# Mutating a minibinder against a Peptidase M15A domain protein

The target is a Peptidase M15A C-terminal domain-containing protein from Thalassotalea.

Target sequence: MAKSIPFFRIEELVDPETFNQYGQRCWWFLSEKALASLVALREQFGLLTVNDWVFGGGYKYSGFRHPDCPIGAKLSQHKFGRAFDVKSKNYSAVEMQEYILMHPHQFPHITTMENAEQTLGWLHFDTRPVTTEGNQDGQREITIFNLK

Starting binder sequence: MSNKELKEEFEAIIEEFLEDLGFKNPEIKKLLEEILEKIKKSDDTSELQKLMIDLLKKIFPQFKEEFGEDEDF

Folding the sequences together gives this model.
């Protein structure tokens, strides 16, 4: 029973507390739609950083967040394994966001992003499900929400 | 956000968990179905949020033992 994706180690995608408890089983905490979206972004933009704590860096909560994590919203999409905050050395968060908005067919599962002009260098995307509106079958606009 | 919109979002999240995980572990499937039923019957935003927090605290520990382990089991 194995679940994984190319390009990323599980340690890059979950917080260190969760990895310490579950090891490779952490793969099951991540939505298939979110993982497919991350791969598509990686293929488009090249190297992306989610977490880097495994390499000695300070990013710990940019992927899956355990339920008791105090970072962010109480019911953050990160806690459902449906969100990633990604960083690129070659592209700004705004550049990546603008590309995604112009090519929604390339990222069919991304439904929501934080306004990249209001982050401090990351692009947040998530795959939260669409509401009951009739747009879900056709061209659905990606929701951009403001941090403030 | 309206209770209806929040409720629909939470139902859809649970349904995706069922799709992704429910057929792999009967205890996870049972948990998801029980919480989905409670979500459908509730009209209280605070209760809906508490049910989803309860889900998060119960679902991932299921991976400590049988189904989420490496192939040692």

All structures and binding changes described here are computational predictions, not experimental observations.

## 1. What does F17→Y do to binding?

The binder's F17, in helix 1, rests against the target's F80. Tyrosine adds a hydroxyl to its ring.

Prediction: The mutation is tolerated, with predicted affinity about level with the starting design, and is not kept. Y17 still meets F80 and also hydrogen-bonds to its backbone. The new bond may only repay the cost of taking the hydroxyl out of water.

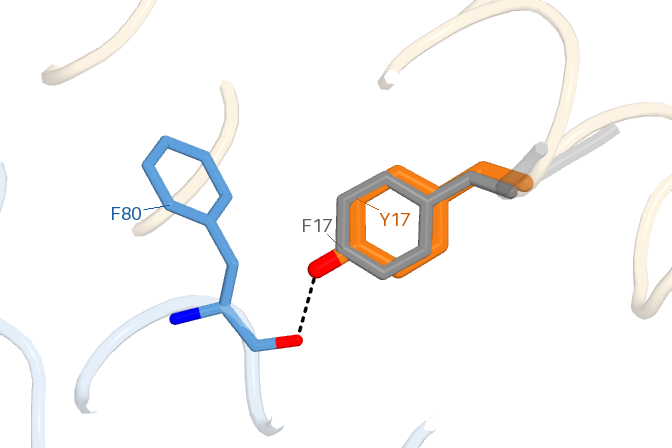
F17→Y beside target F80, with the old side chain in gray, the new one in orange and target residues in blue. Throughout, dashed lines are the polar contacts of just the one model drawn; some don't hold up in repeat predictions, and the text doesn't count them.

## 2. How does F10→M fare?

Also in helix 1, the binder's F10 lies against target L75. Methionine replaces its ring with a flexible chain.

Prediction: Predicted affinity falls below that of the starting design. M10 hardly reaches L75, and binder E16 loses its packing against target K33. The ring probably fills this space better.

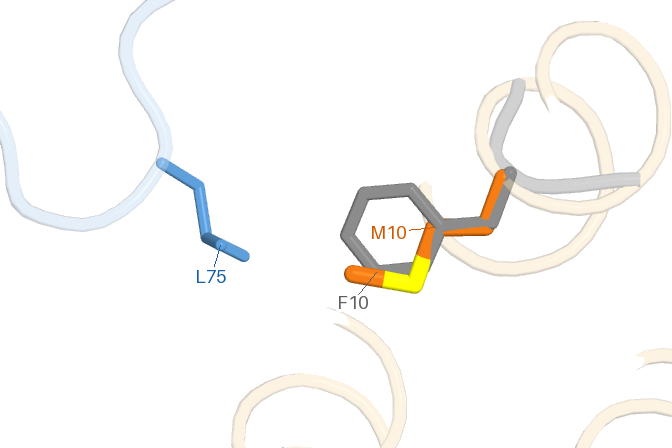
F10→M beside target L75.

## 3. What follows from A12→G?

The methyl group of binder A12, in helix 1, contacts target P129. Glycine removes it.

Prediction: Predicted affinity rises, and this mutant becomes the best design so far. G12 has only marginal contact with P129, so the contacts do not explain the gain. The extra room might let the helix settle more comfortably against the target.

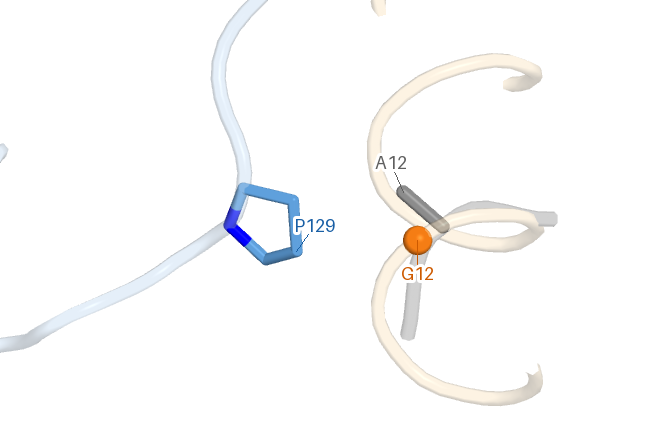
A12→G beside target P129.

## 4. What happens with F10→Y?

With A12→G carried forward, the binder ring that contacts target L75 receives a hydroxyl.

Prediction: The mutation is predicted to be damaging. Y10 only grazes L75, and binder F63 and K64 lose backbone hydrogen bonds to target R25, although binder F60 gains one to target Y22. Both replacements at position 10 loosen the L75 contact, suggesting that phenylalanine's particular fit matters.

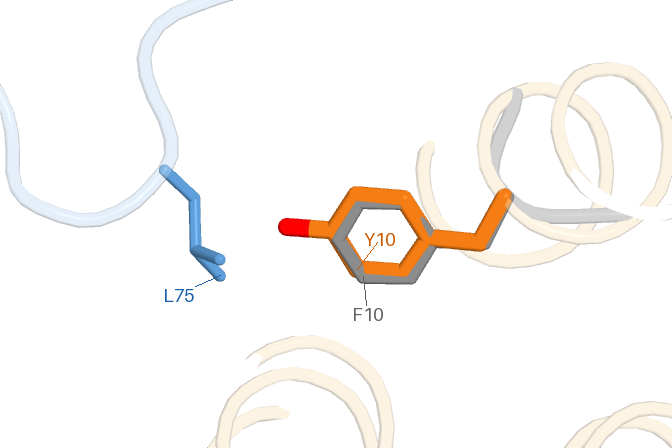
F10→Y beside target L75.

## 5. How does E66→F affect binding?

Binder E66, in helix 3, just brushes target R25. Phenylalanine exchanges its negative charge for an aromatic ring.

Prediction: Modelled affinity falls relative to the best design so far. F66 reaches target W28, but other contacts shift, and the losses include binder I53's contact with target K74 and binder F63's hydrogen bond to R25. Accommodating the ring may cost more than it contributes.

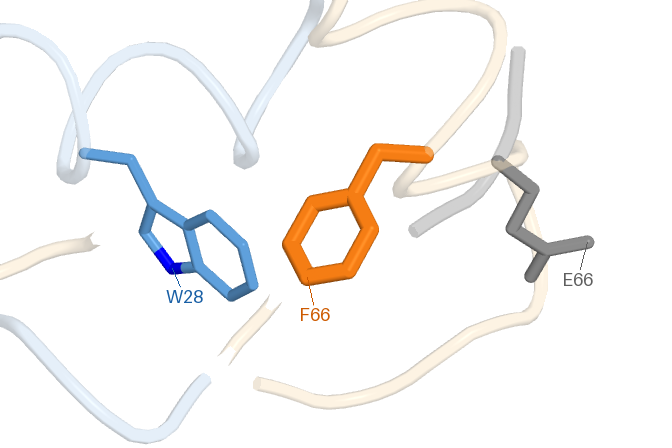
E66→F near target W28, with the old binder laid onto the new pose.

## 6. What does I53→T change?

In helix 3, binder I53 sits against the target loop residues K74 and L75. Threonine is smaller and more polar.

Prediction: Computed affinity holds about steady, and I53 stays. T53 makes little contact with either residue, while binder F60 gains a backbone hydrogen bond to target Y22. Hydrophobic bulk at position 53 seems dispensable.

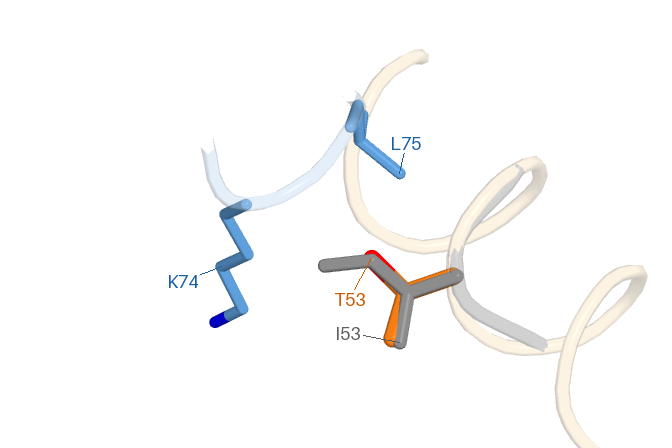
I53→T beside target K74 and L75.

## 7. What is the effect of I13→R?

Binder I13, in helix 1, nestles among target F80, R82 and P129. Arginine is longer and positively charged.

Prediction: Predicted affinity falls sharply. The mutant cannot be placed reliably on the target, so its contacts are unknown. A plausible cause is that arginine forces a charge into a snug, largely hydrophobic site beside the positive R82.

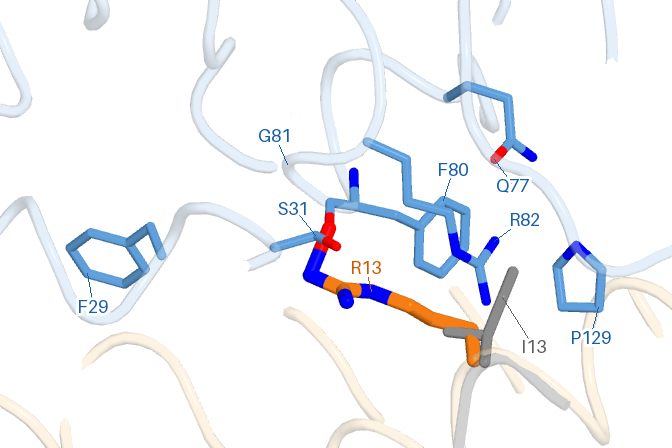
I13→R with target residues including F80, R82 and P129.

## 8. How does L21→T fare?

Further along helix 1, binder L21 leans on target W28. Threonine shortens the side chain and adds a hydroxyl.

Prediction: This mutation is predicted to be severely damaging. T21 has no consistent target contact, and the backbone hydrogen bonds from binder F63 and K64 to target R25 disappear, though binder F60 picks up contacts. Leucine probably helps cover W28, and it also suits a helix better than threonine does.

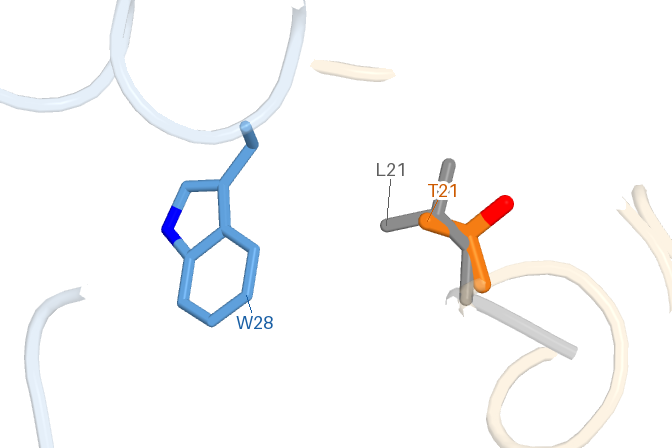
L21→T near target W28.

## 9. What does E66→L do?

The binder glutamate that skims target R25 now becomes leucine, which is hydrophobic but not aromatic.

Prediction: The result is a fall in predicted affinity. L66 finds no lasting partner, and although binder F60 gains contacts, binder L21 parts from target W28 and binder I53 from target K74. With both hydrophobic replacements disfavored, glutamate may help through solvation or a loose attraction to R25.

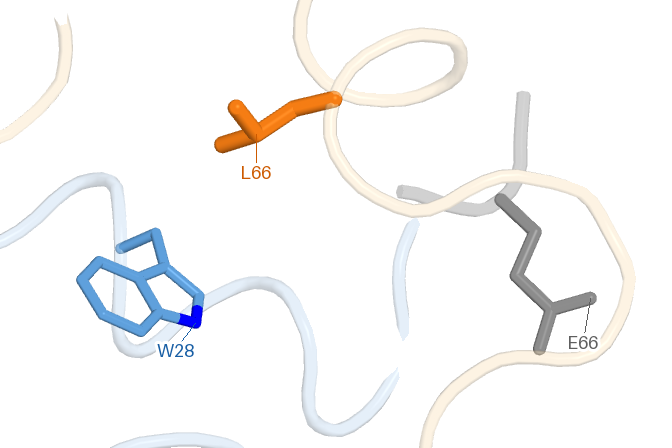
E66→L near target W28, with the old binder laid onto the new pose.

## 10. What follows from K64→I?

Binder K64, in helix 3, lies along target Y22 and makes a backbone hydrogen bond to target R25. Isoleucine is uncharged and branches close to the backbone.

Prediction: Modelled affinity falls steeply. I64 touches target Y22, W28 and F29, but its neighbors lose out: binder F60 leaves target F64, and binder F63 loses both W28 and its hydrogen bond to R25. The new side chain appears to displace aromatic contacts worth more than its own.

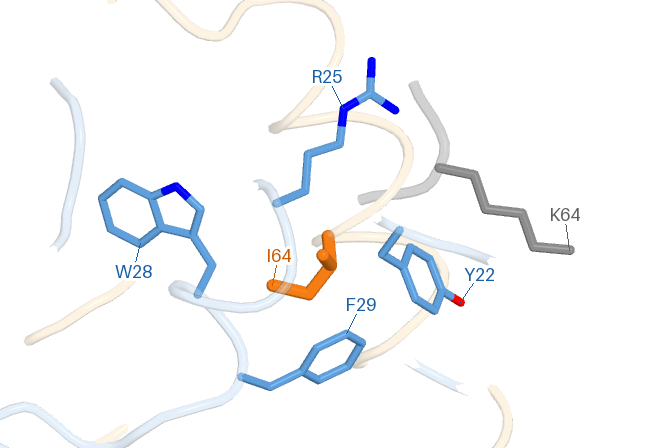
K64→I with target Y22, R25, W28 and F29, the old binder laid onto the new pose.

## 11. What happens with L56→F?

Binder L56, in helix 3, fits among target P67, K79 and F80. Phenylalanine is also hydrophobic, but larger and flatter.

Prediction: A large loss of affinity is predicted. F56 retains P67 and F80 but no longer packs against K79, and contacts gained elsewhere do not compensate. The ring is probably the wrong size or shape for this space.

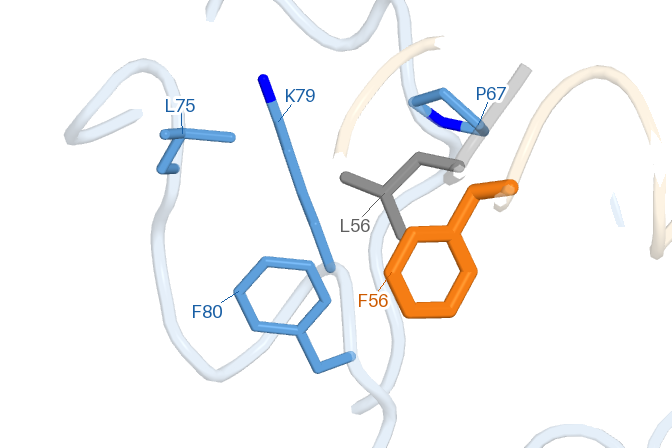
L56→F among target P67, L75, K79 and F80.

## 12. How does L56→I compare?

The same binder leucine, in contact with target P67, K79 and F80, becomes its isomer, which changes the branching but not the size.

Prediction: Predicted affinity falls below the best design so far, though less than with phenylalanine. I56 keeps all three partners, while binder F63 loses its backbone hydrogen bond to target R25. Together, the two mutants suggest that this site is sensitive to shape as well as hydrophobicity.

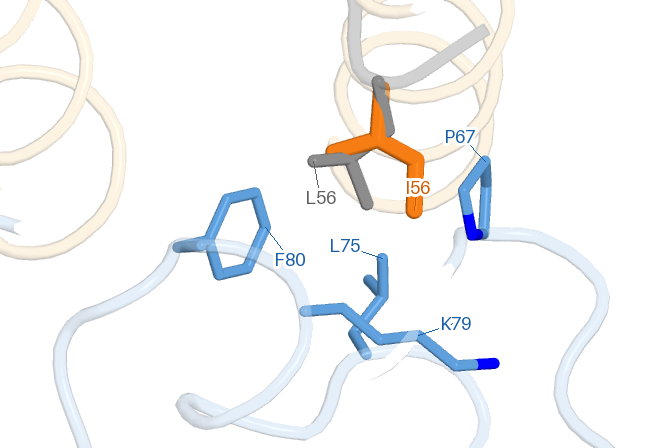
L56→I among target P67, L75, K79 and F80.

## 13. What is the effect of E9→M?

In helix 1, binder E9 hydrogen-bonds to target Q77 and lies against target R128, forming a salt bridge with it. Methionine is similarly long but uncharged.

Prediction: The mutation is predicted to be advantageous and joins A12→G in the best design so far. M9 gives up both polar interactions and simply rests against R128. Partly burying glutamate may have cost more than those bonds returned, whereas methionine can cover arginine's hydrocarbon stem at little cost.

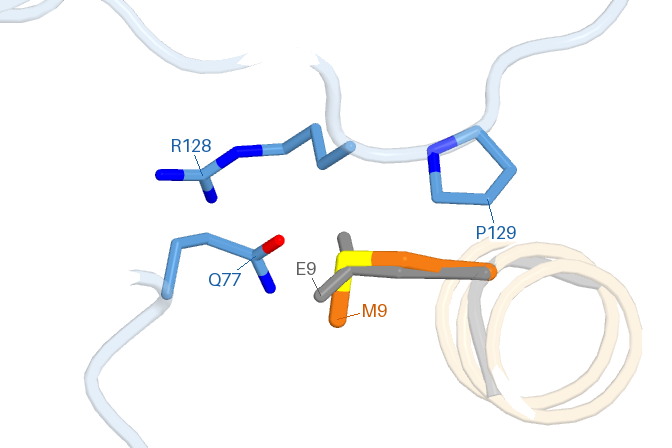
E9→M beside target Q77, R128 and P129.

## 14. What does I53→E do to binding?

In the design carrying E9→M + A12→G, binder I53 still contacts target K74 and L75. Glutamate introduces a negative charge.

Prediction: The change is predicted to be tolerated, with no clear gain, and is not kept. E53 preserves both contacts and adds a salt bridge to K74, which may be worth little if exposed to water. As with threonine, position 53 appears permissive.

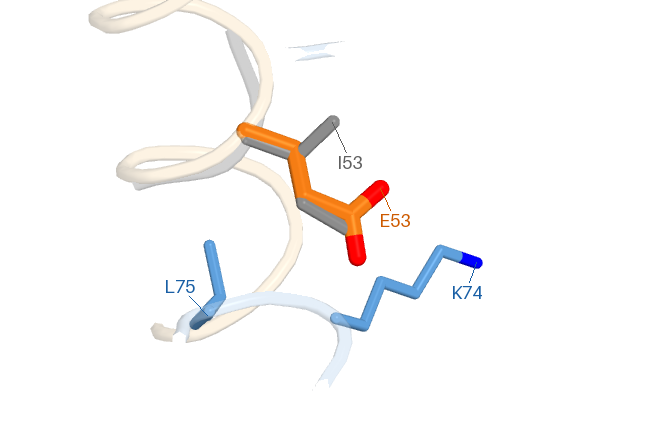
I53→E beside target K74 and L75.

## 15. How does F60→M fare?

Binder F60, in helix 3, meets the rings of target F29 and F64. Methionine is slimmer and more flexible.

Prediction: Computed affinity falls. M60 keeps both partners, reaches target Y22 and P67, and makes a backbone hydrogen bond to Y22. These added contacts do not explain the loss, but a rigid ring may suit the aromatic patch better.

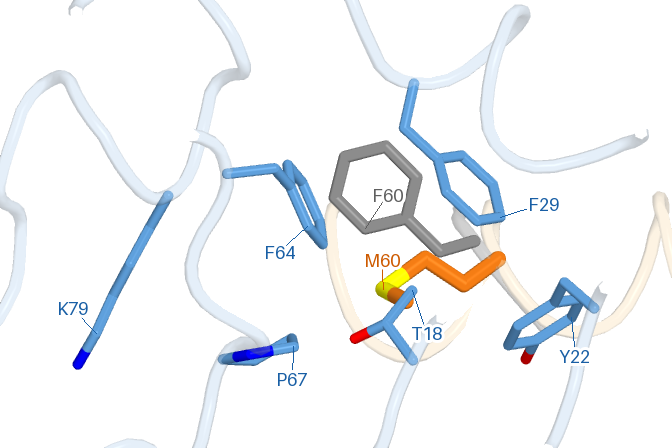
F60→M with target residues including Y22, F29, F64 and P67.

## 16. What does K57→Q change?

Binder K57, in helix 3, forms a salt bridge with target D68 in the starting design but has no stable partner in the best design so far. Glutamine is polar and neutral.

Prediction: Predicted affinity is essentially unchanged, so K57 stays. Q57 hydrogen-bonds to D68, an interaction that probably offers little over contact with water.

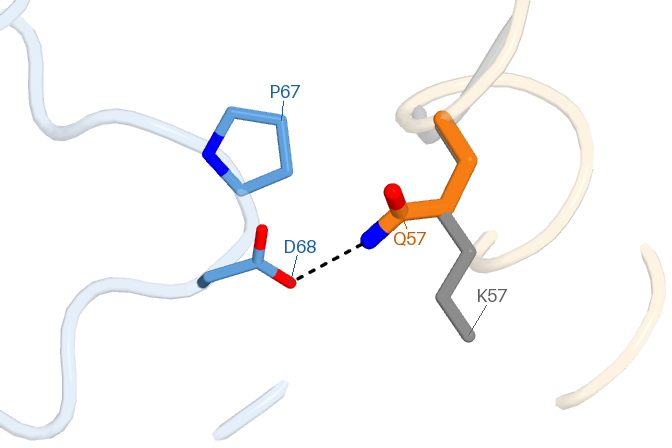
K57→Q beside target P67 and D68.

## 17. What happens with P61→N?

Binder P61, in helix 3, makes only glancing contact with target Y22. Asparagine lifts proline's restraint on the backbone.

Prediction: The mutation is predicted to be tolerated but brings no clear benefit, and is not kept. N61 is similarly peripheral to Y22. Binder K57 regains its salt bridge with target D68 and binder F60 reaches target T18 and Y22, apparently to little effect.

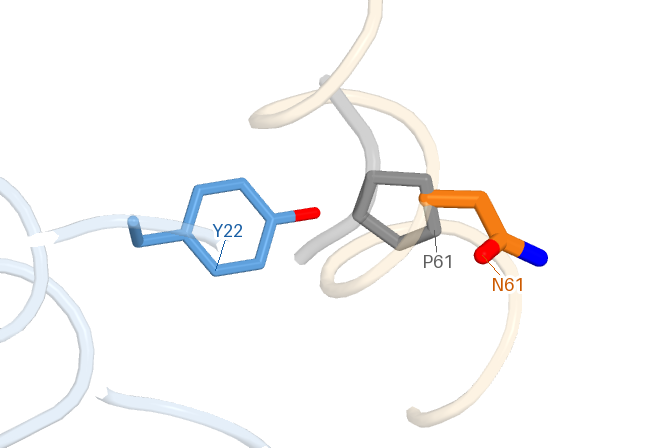
P61→N beside target Y22.

## What this target wants from a binder

The best design overall carries E9→M + A12→G. Its predicted affinity is far above that of the starting design, and its interface is modelled with confidence.

Final binder sequence: MSNKELKEMFEGIIEEFLEDLGFKNPEIKKLLEEILEKIKKSDDTSELQKLMIDLLKKIFPQFKEEFGEDEDF

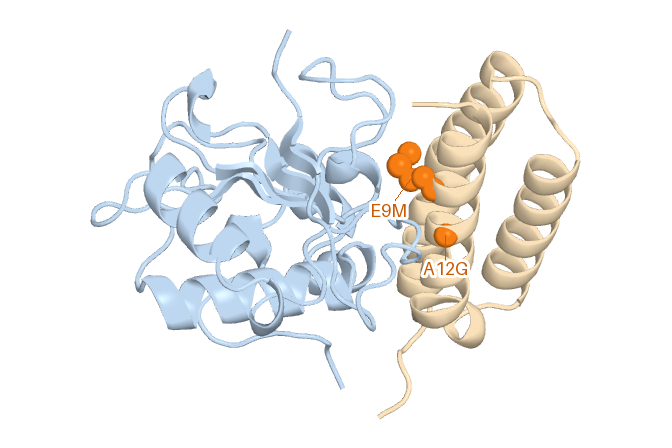
The final complex, with the target in pale blue, the binder in pale orange and the side chains changed by E9→M + A12→G as orange spheres.

The predictions favor a closely fitted hydrophobic face on binder helices 1 and 3. In helix 1, that means phenylalanine at 10 for target L75, isoleucine at 13 for target F80 and P129, and leucine at 21 for target W28. Methionine is preferred to glutamate at 9, beside target R128, and glycine to alanine at 12. In helix 3, the predictions favor leucine at 56 among target P67, K79 and F80, phenylalanine at 60 against target F29 and F64, and lysine at 64 along target Y22.

Binder F63 also contacts the target's aromatic patch, and binder E16 forms salt bridges with target K33 and R82, though neither is tested by mutation. Binder positions 17, 53, 57 and 61 accept the replacements tried, with no clear predicted gain from added hydrogen bonds or salt bridges.

The predictions argue most strongly against arginine at binder position 13, threonine at 21, phenylalanine at 56 and isoleucine at 64. They also disfavor methionine or tyrosine at 10, isoleucine at 56, methionine at 60 and hydrophobic replacements for E66. On this target, they favor preserving the fit of the central side chains over simply adding contacts.